# Designing a minibinder for ribonuclease H

The target is ribonuclease H from Araneidae.

Target sequence: MSTTVVPDHGPNKFVTVFIDGASSGNGQETAQAGIGVYWGAGNKLNTSLRLTGRQTNNRAEILAAVHALRQAKELGVNNIRVCTDSQFLINGITKWIDNWKGNNWNTSTGKPVVNKEEFMALENACQGINVDWRYVKAHDKNHGNNEADKLAVAGCNKSPEDL

Starting minibinder: MTAEEVIEQLVEEALETPGLNPSDEDAVRSLVMERGDKMGVVESGKHTLAEFEAMIDEGWVRLQERVRARQ

Structure prediction before any mutation:
Amino acid sequence: MSTTVVPDHGPNKFVTVFIDGASSGNGQETAQAGIGVYWGAGNKLNTSLRLTGRQTNNRAEILAAVHALRQAKELGVNNIRVCTDSQFLINGITKWIDNWKGNNWNTSTGKPVVNKEEFMALENACQGINVDWRYVKAHDKNHGNNEADKLAVAGCNKSPEDL
Amino acid sequence: MTAEEVIEQLVEEALETPGLNPSDEDAVRSLVMERGDKMGVVESGKHTLAEFEAMIDEGWVRLQERVRARQ
């Protein structure tokens, strides 16, 4: 039974998780989006879920991270490496969010930031955890990213659930 | 890519996406934000976030003009 995670050695070592979002028909009324969270082979924490609400790839990418970080908090993990193929997610949480917060969650041109609520949820999920964001190339030789992708794609085909 | 090239690419992406409701501003903006990010508009260092956001706004305007022209 694999419900635990094993960090690298030492108190500053990181537990690694792979996340992915997937969508079919992104932007369409019939779009379906899902999240995948991969902690390791046979790990019961591995997650495949359908999104509720707007079915977009970017929402899926962000909410996959939120789900993984909430799992990490429940486990008492203090240092987590989140591997994602979404540069949008990484740029949003590490570079752009301060600009958006400083502008009352409006873009530089005065429009509402599209993923405001998702990024607010992500920022909250990061509180109290040292997060190492790691970009991994999609559809490459990275086993963990490929497994997270499979979970996300499978999630697209499920019935919607609350995240 | 220049700003103009980015804007036109985003408009074409929106027009070529099957089943997209071009009048659904939230859906269109979400799509073009994702596509522009994948194109490396900001990450390449060529454009700032503010410039990218302005390109999205201009793309939205042009998309509406293109949709009206089809009627």
């Amino acid at each position: 039974m694999s419900t635990t995670v094993v960090p690298d050695h030492g108190p500053n070592k990181f537990v690694t998780v792979f996340i992915d979002g997937a969508s079919s028909g992104n932007g369409q009324e019939t779009a379906q989006a899902g999240i995948g969270v991969y902690w390791g082979a046979g790990n019961k924490l591995n997650t495949s879920l359908r999104l509720t609400g707007r079915q977009t790839n970017n929402r899926a990418e962000i909410l996959a991270a939120v789900h993984a970080l909430r799992q990490a908090k429940e486990l008492g993990v203090n240092n987590i490496r989140v591997c994602t193929d979404s540069q949008f997610l990484i740029n949003g949480i590490t570079k752009w969010i301060d600009n958006w917060k400083g502008n009352n969650w409006n873009t530089s041109t005065g429009k509402p930031v599209v993923n405001k609520e998702e990024f607010m949820a992500l920022e909250n999920a990061c509180q109290g955890i040292n997060v190492d964001w790691r970009y991994v190339k999609a559809h490459d030789k990275n086993h963990g990213n490929n497994e997270a992708d499979k979970l996300a794609v499978a999630g697209c085909n499920k019935s919607p659930e609350d995240l | 890519m220049t700003a103009e090239e980015v804007i036109e690419q985003l408009v074409e992406e929106a027009l070529e996406t099957p089943g997209l409701n071009p009048s659904d501003e939230d859906a269109v903006r979400s799509l073009v934000m994702e596509r522009g990010d994948k194109m490396g508009v900001v990450e390449s260092g060529k454009h700032t976030l503010a410039e990218f956001e302005a390109m999205i706004d201009e793309g939205w305007v042009r998309l509406q003009e293109r949709v009206r022209a089809r009627q």

All structures and binding effects described here come from computation, and none has been measured.

## Design 1: D26E+A27Y

The starting binder cannot be placed reliably on the target, so D26 and A27 in its second helix have no known partners. What do these larger replacements do?

Result: The design comes out ahead in the prediction and becomes the reference. E26 rests against target R54, and Y27 against target G27, Q28, R54 and T56. Longer reach and a broad ring may help seat the helix, though neither substitution is tested alone.

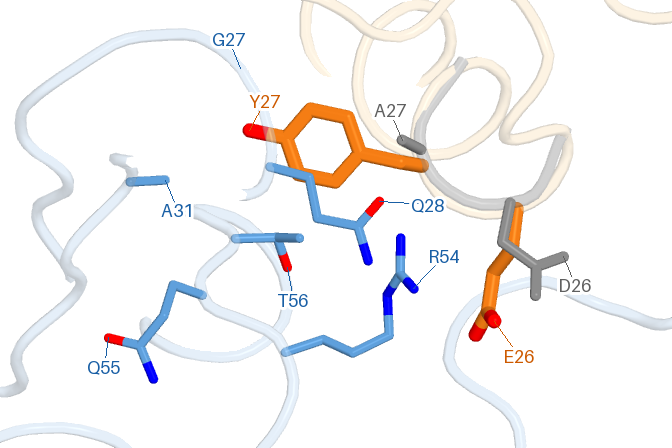
D26E+A27Y near target G27, R54 and T56, with old side chains gray, new ones orange and target residues blue. Each close-up shows one of several predicted models, with close polar atoms joined by dashes; the text follows the consensus of the predictions, so the two can differ.

## Design 2: D24E+L49F+E53R

Binder D24 hydrogen-bonds to target Q28 and forms a salt bridge with R54. In the binder's third helix, L49 touches target W96, while E53 hydrogen-bonds to target W100 and S108. How does changing all three affect binding?

Result: Predicted binding is greatly impaired, and the binder loses its defined placement. Arginine cannot accept hydrogen bonds as glutamate does, which is one possible cause.

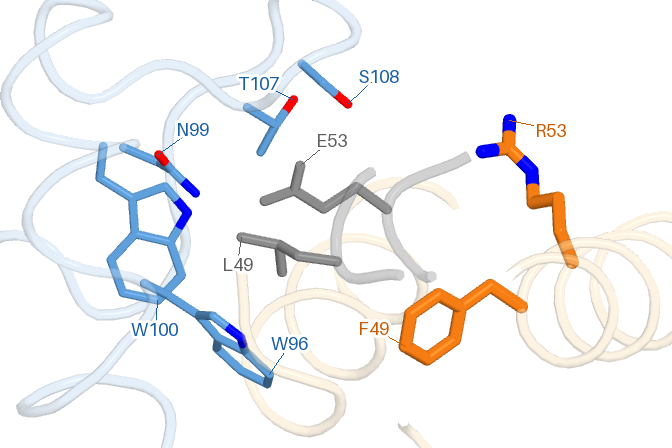
L49F+E53R, overlaid on the reference pose, near target W96, W100 and S108.

## Design 3: E26A+S30M+E34Q

Binder E26 touches target R54, S30 grazes target T56, N58 and V114, and E34 hydrogen-bonds to target N57. What follows from these replacements along the second helix?

Result: This is expected to be a much weaker binder, with no dependable pose. Alanine may fall short of target R54, or methionine may crowd a polar site.

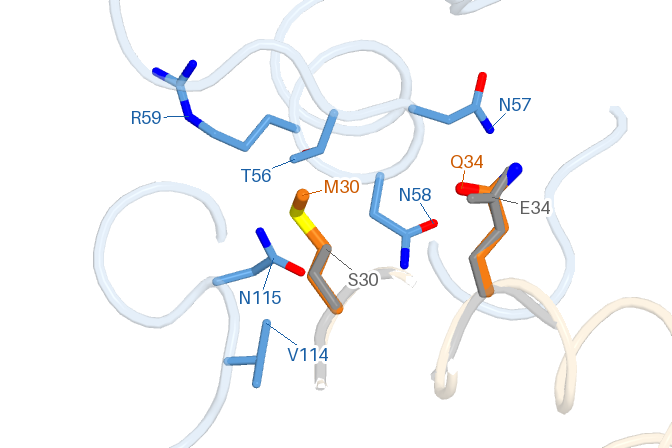
S30M+E34Q, overlaid on the reference pose, near target T56, N57 and N58.

## Design 4: G19T+E34S

G19, in a binder loop, brushes target G27 and Q28, while binder E34 lies against target N57 and N58. How do threonine and serine compare?

Result: The design falls behind in the prediction, and its position becomes uncertain. Threonine may restrict the loop, or serine may offer too little contact.

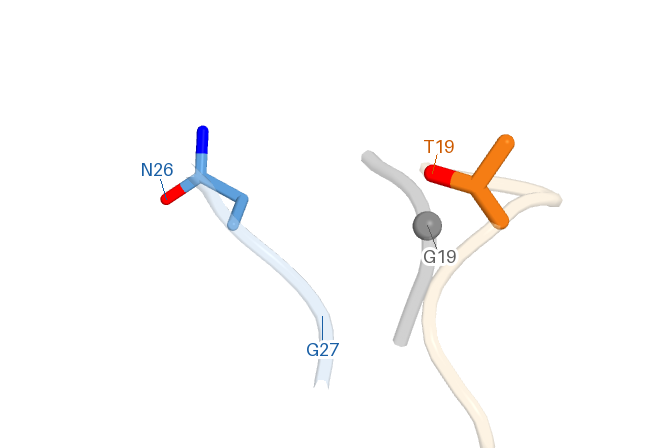
G19T, overlaid on the reference pose, near target N26 and G27.

## Design 5: D37W

Binder D37, in the second helix, touches target Q87 and F88 and hydrogen-bonds to the F88 backbone. What does tryptophan do here?

Result: The substitution is predicted to impair binding, and no reliable pose remains. A bulky ring probably cannot replace a small carboxylate that accepts a backbone hydrogen bond.

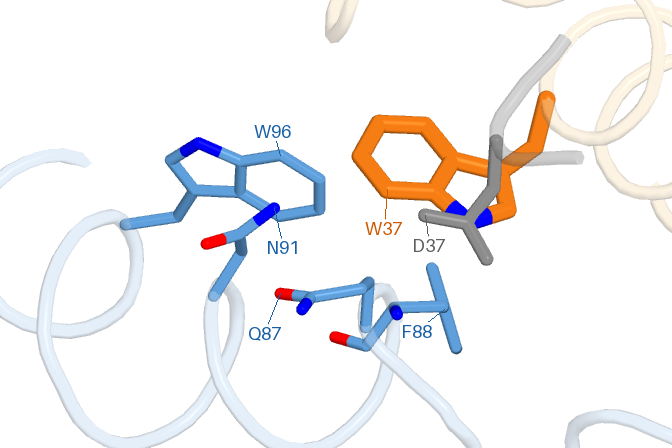
D37W near target Q87, F88 and W96.

## Design 6: Y27F

Binder Y27 lies against target G27, Q28, R54 and T56. What happens without its hydroxyl?

Result: The prediction is about level, and the reference stays. F27 keeps these contacts apart from target Q28, suggesting that the ring matters more than the hydroxyl.

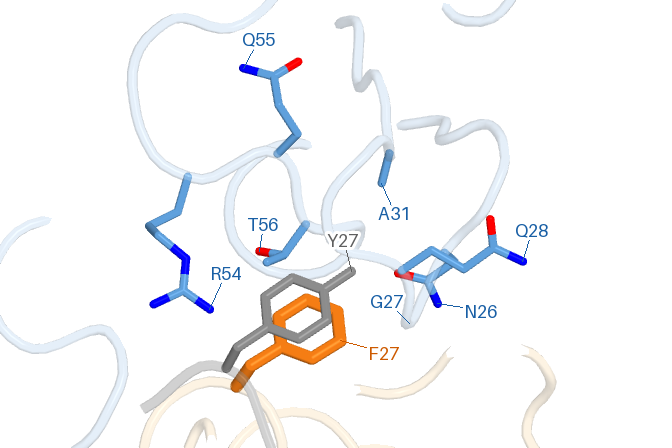
Y27F near target G27, R54 and T56.

## Design 7: Y27K+R29M+L49A

Binder Y27 covers the patch around target G27 and T56, R29 touches the similarly charged target K111, and L49 meets target W96. How does this combination fare?

Result: It comes out far behind in the prediction, without a settled pose. Losing the ring and shortening the leucine plausibly outweigh any relief of charge repulsion.

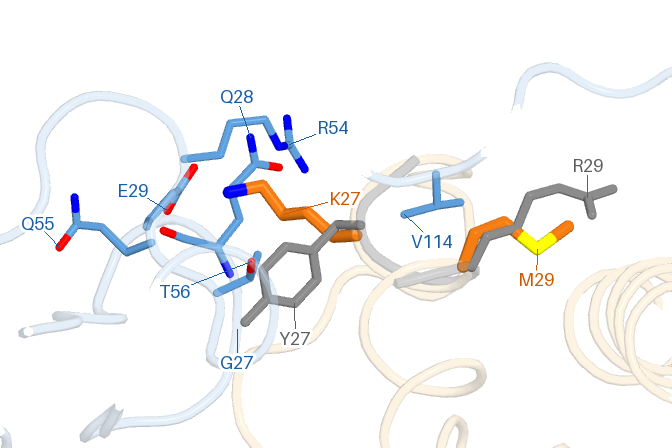
Y27K+R29M, overlaid on the reference pose, near target R54, T56 and V114.

## Design 8: Y27A+S30A+E34Q

Binder Y27 and S30 both reach target T56, the serine only lightly, and E34 hydrogen-bonds to target N57. What do two alanines and an amide do?

Result: A much weaker binder is expected, and its placement is unresolved. Removing the ring is a likely cause, since the starting design also has A27 and lacks a clear pose.

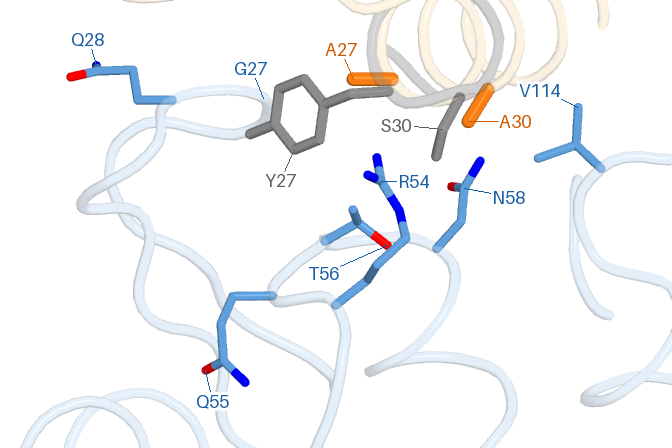
Y27A+S30A near target G27, T56 and N58.

## Design 9: E34L

Binder E34 contacts target N57 and N58, with a hydrogen bond to the former. How does a nonpolar side chain compare?

Result: Predicted binding is essentially unchanged, so the reference stands. The pose shifts: L34 meets target Q87, binder E26 gains hydrogen bonds to target T56 and N115, and binder D24 loses its salt bridge. These changes may offset each other.

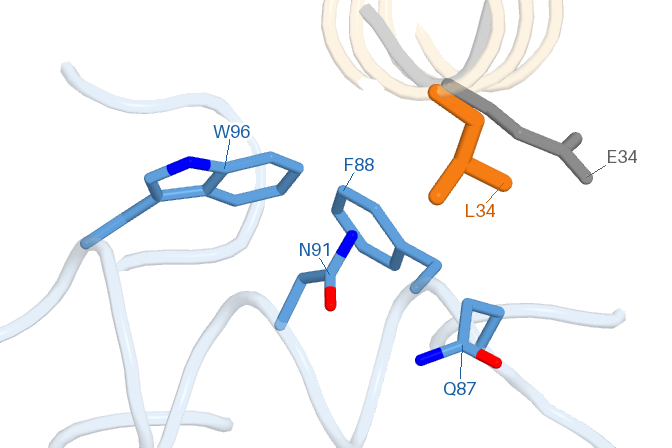
E34L near target Q87 and F88, with the earlier binder overlaid on the new pose.

## Design 10: S30D+E34Q+V42L

Binder S30 only skims target T56, N58 and V114, E34 hydrogen-bonds to target N57, and V42, in a binder loop, touches target W96. What is the combined effect?

Result: The substitutions are predicted to improve binding greatly, giving a new reference. D30 hydrogen-bonds to the target's N57 and N58 backbone and to the N58 side chain. Q34 still touches target N57, while L42 spans target Q87, F88 and W96.

Aspartate suits the exposed backbone NH groups at the start of a helix, and leucine reaches farther than valine. Both may contribute, but neither is isolated here. E34Q also appears in designs 3 and 8, so it does not ensure a gain.

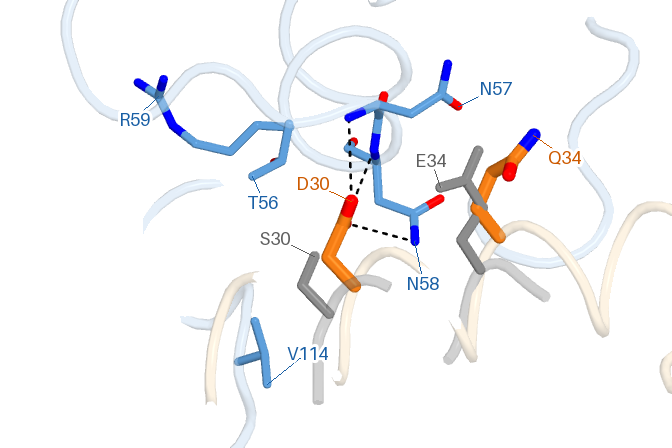
S30D+E34Q near target T56, N57 and N58.

## Design 11: L49T+E53D

Binder L49 now rests against target W96, N99 and W100, and E53 hydrogen-bonds to target W100 and S108. What does shortening both do?

Result: The design lands far behind in the prediction. T49 gains a hydrogen bond to target N99 and D53 keeps its bonds to S108, but neither reaches W100. Losing this tryptophan contact is a likely cost.

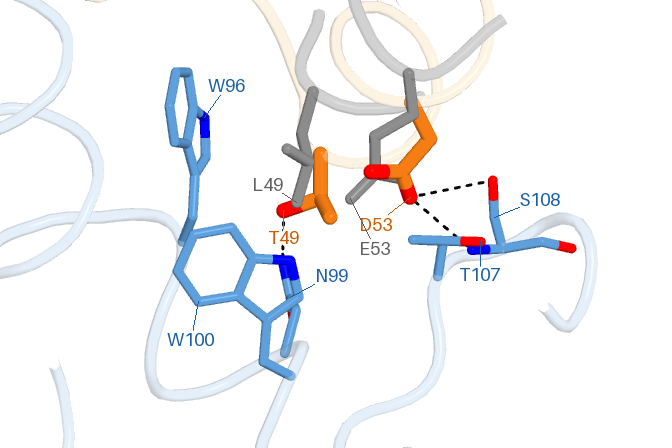
L49T+E53D near target N99, W100 and S108.

## Design 12: R29Y

Binder R29 sits near target K111, and both are positive. How does a neutral aromatic residue fare?

Result: This is expected to be a stronger binder and becomes the reference. Y29 leans on target V114, and binder E25 gains a salt bridge with K111, although binder K38 loses one with target D85. Removing repulsion while adding nonpolar contact probably explains the gain.

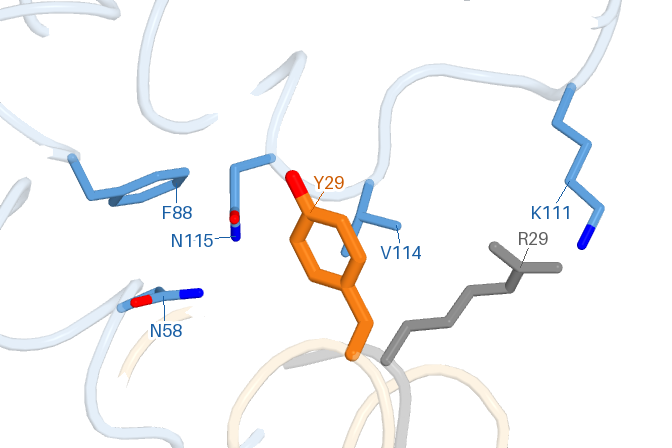
R29Y near target K111 and V114.

## Design 13: L42S

Binder L42 nestles against target Q87, F88 and W96, and its backbone hydrogen-bonds to target N91. What changes with serine?

Result: Predicted binding is sharply impaired. S42 keeps the backbone bond and the W96 contact but loses Q87 and F88. This lone substitution suggests that the aromatic patch needs a sizeable hydrophobic partner.

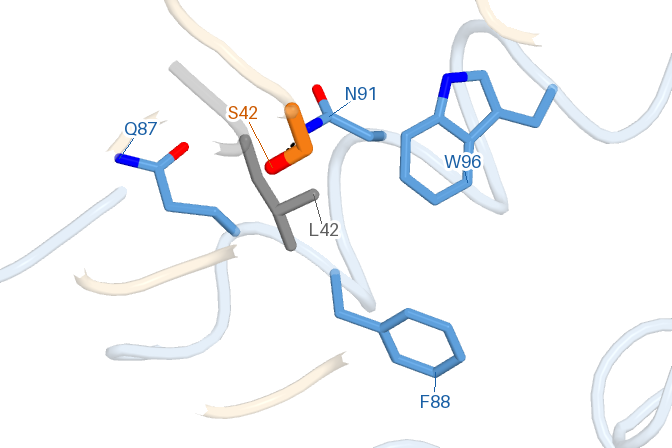
L42S near target Q87, F88, N91 and W96.

## Design 14: L20S+D37L

L20, in a binder loop, grazes target N26 and Q28, while binder D37 hydrogen-bonds to the target backbone at Q87 and F88. What does exchanging their polar and nonpolar characters do?

Result: The design comes out well behind in the prediction, by a large margin. S20 makes only faint contact, and L37 touches target Q87, F88 and W96 without the backbone bonds. Their loss probably matters, as in design 5, though L20S may contribute.

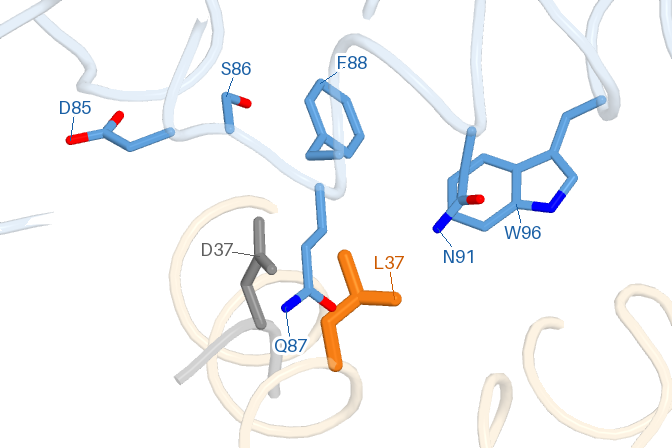
D37L near target Q87, F88 and W96.

## Design 15: G59V

Binder G59 lies in the third helix and has no lasting contact with the target. What does valine do there?

Result: The substitution is predicted to improve binding and is carried into the reference. V59 has no lasting target partner either, so contacts do not explain the gain. Replacing a flexible glycine may steady the binder's own fold.

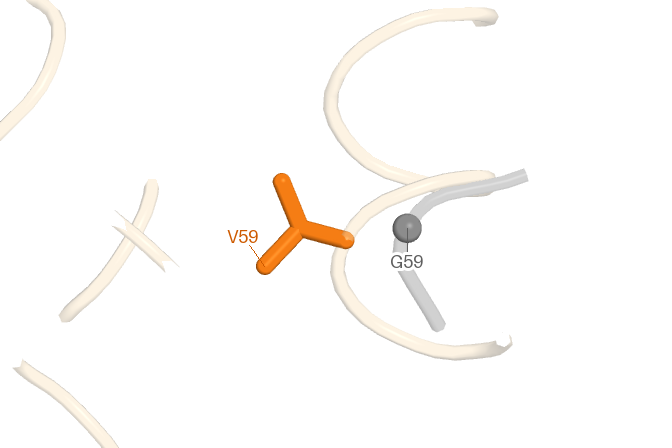
G59V, with no target residue close enough to be drawn.

## Design 16: E26A+D30V

Binder E26 forms a salt bridge with target R54, and D30 hydrogen-bonds to target N57 and N58. How do nonpolar replacements compare?

Result: A far weaker binder is expected. A26 merely brushes target V114, and V30 touches target T56 and N58 without hydrogen bonding. This polar site appears to need at least one of the carboxylates.

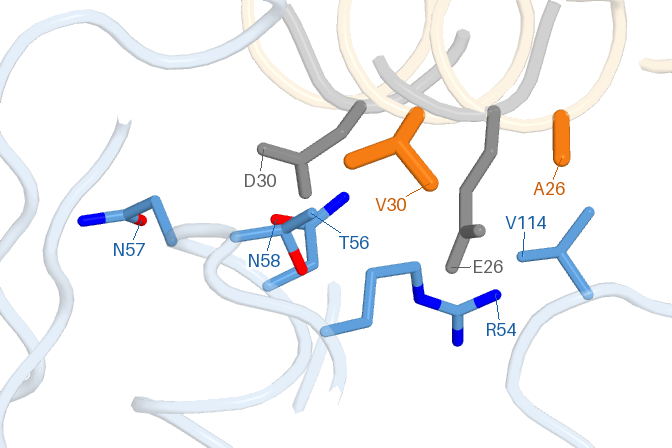
E26A+D30V near target R54, N57 and N58.

## Design 17: E25S+L49Y+A54S

Binder E25 pairs with target K111, L49 touches target W96, N99 and W100, and A54 skims target T109. What do three hydroxyl-bearing residues do?

Result: The design falls far behind in the prediction. Neither serine holds a target contact. Y49 keeps the leucine's partners and hydrogen-bonds to target W100, while binder E53 loses its own bond to W100. That exchange or the missing salt bridge may be responsible.

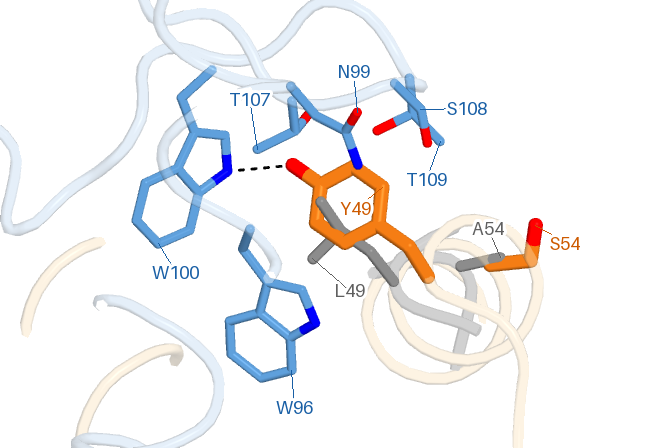
L49Y+A54S near target W96, W100 and T109.

## What this target wants from a binder

Design 15 is the best overall, carrying D26E+A27Y+R29Y+S30D+E34Q+V42L+G59V. It has a confidently modelled interface and is expected to bind far more strongly than the start.

Final sequence: MTAEEVIEQLVEEALETPGLNPSDEEYVYDLVMQRGDKMGVLESGKHTLAEFEAMIDEVWVRLQERVRARQ

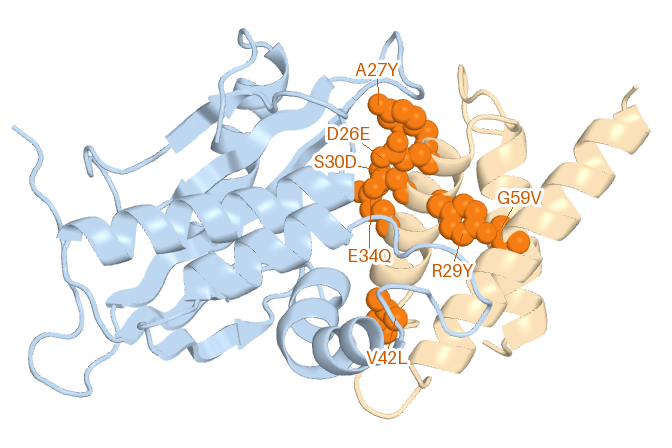
The final complex, with the target pale blue, the binder pale orange and side chains that differ from the start shown as orange spheres.

Along the binder's second helix, the predictions favor acidic E25 and E26 opposite target K111 and R54, and an aromatic ring at 27 against target G27 and T56. They also favor aspartates at binder positions 30 and 37, accepting backbone hydrogen bonds from target N57 and N58 and from Q87 and F88. Tyrosine is preferred to arginine at binder position 29, while position 34 accommodates glutamate, glutamine or leucine, depending on context.

Around target F88, W96 and W100, the predictions favor binder leucines at 42 and 49, with E53 long enough to bond to both target W100 and S108. Away from the interface, valine is preferred to glycine at binder position 59.

The predictions discourage removing the ring at binder position 27, putting hydrophobic residues at 30 or 37, and placing a small polar residue at 42. Changes to L49 and E53 also fare poorly. Only the evidence for D37W and L42S comes from single substitutions, so the other cautions are less certain.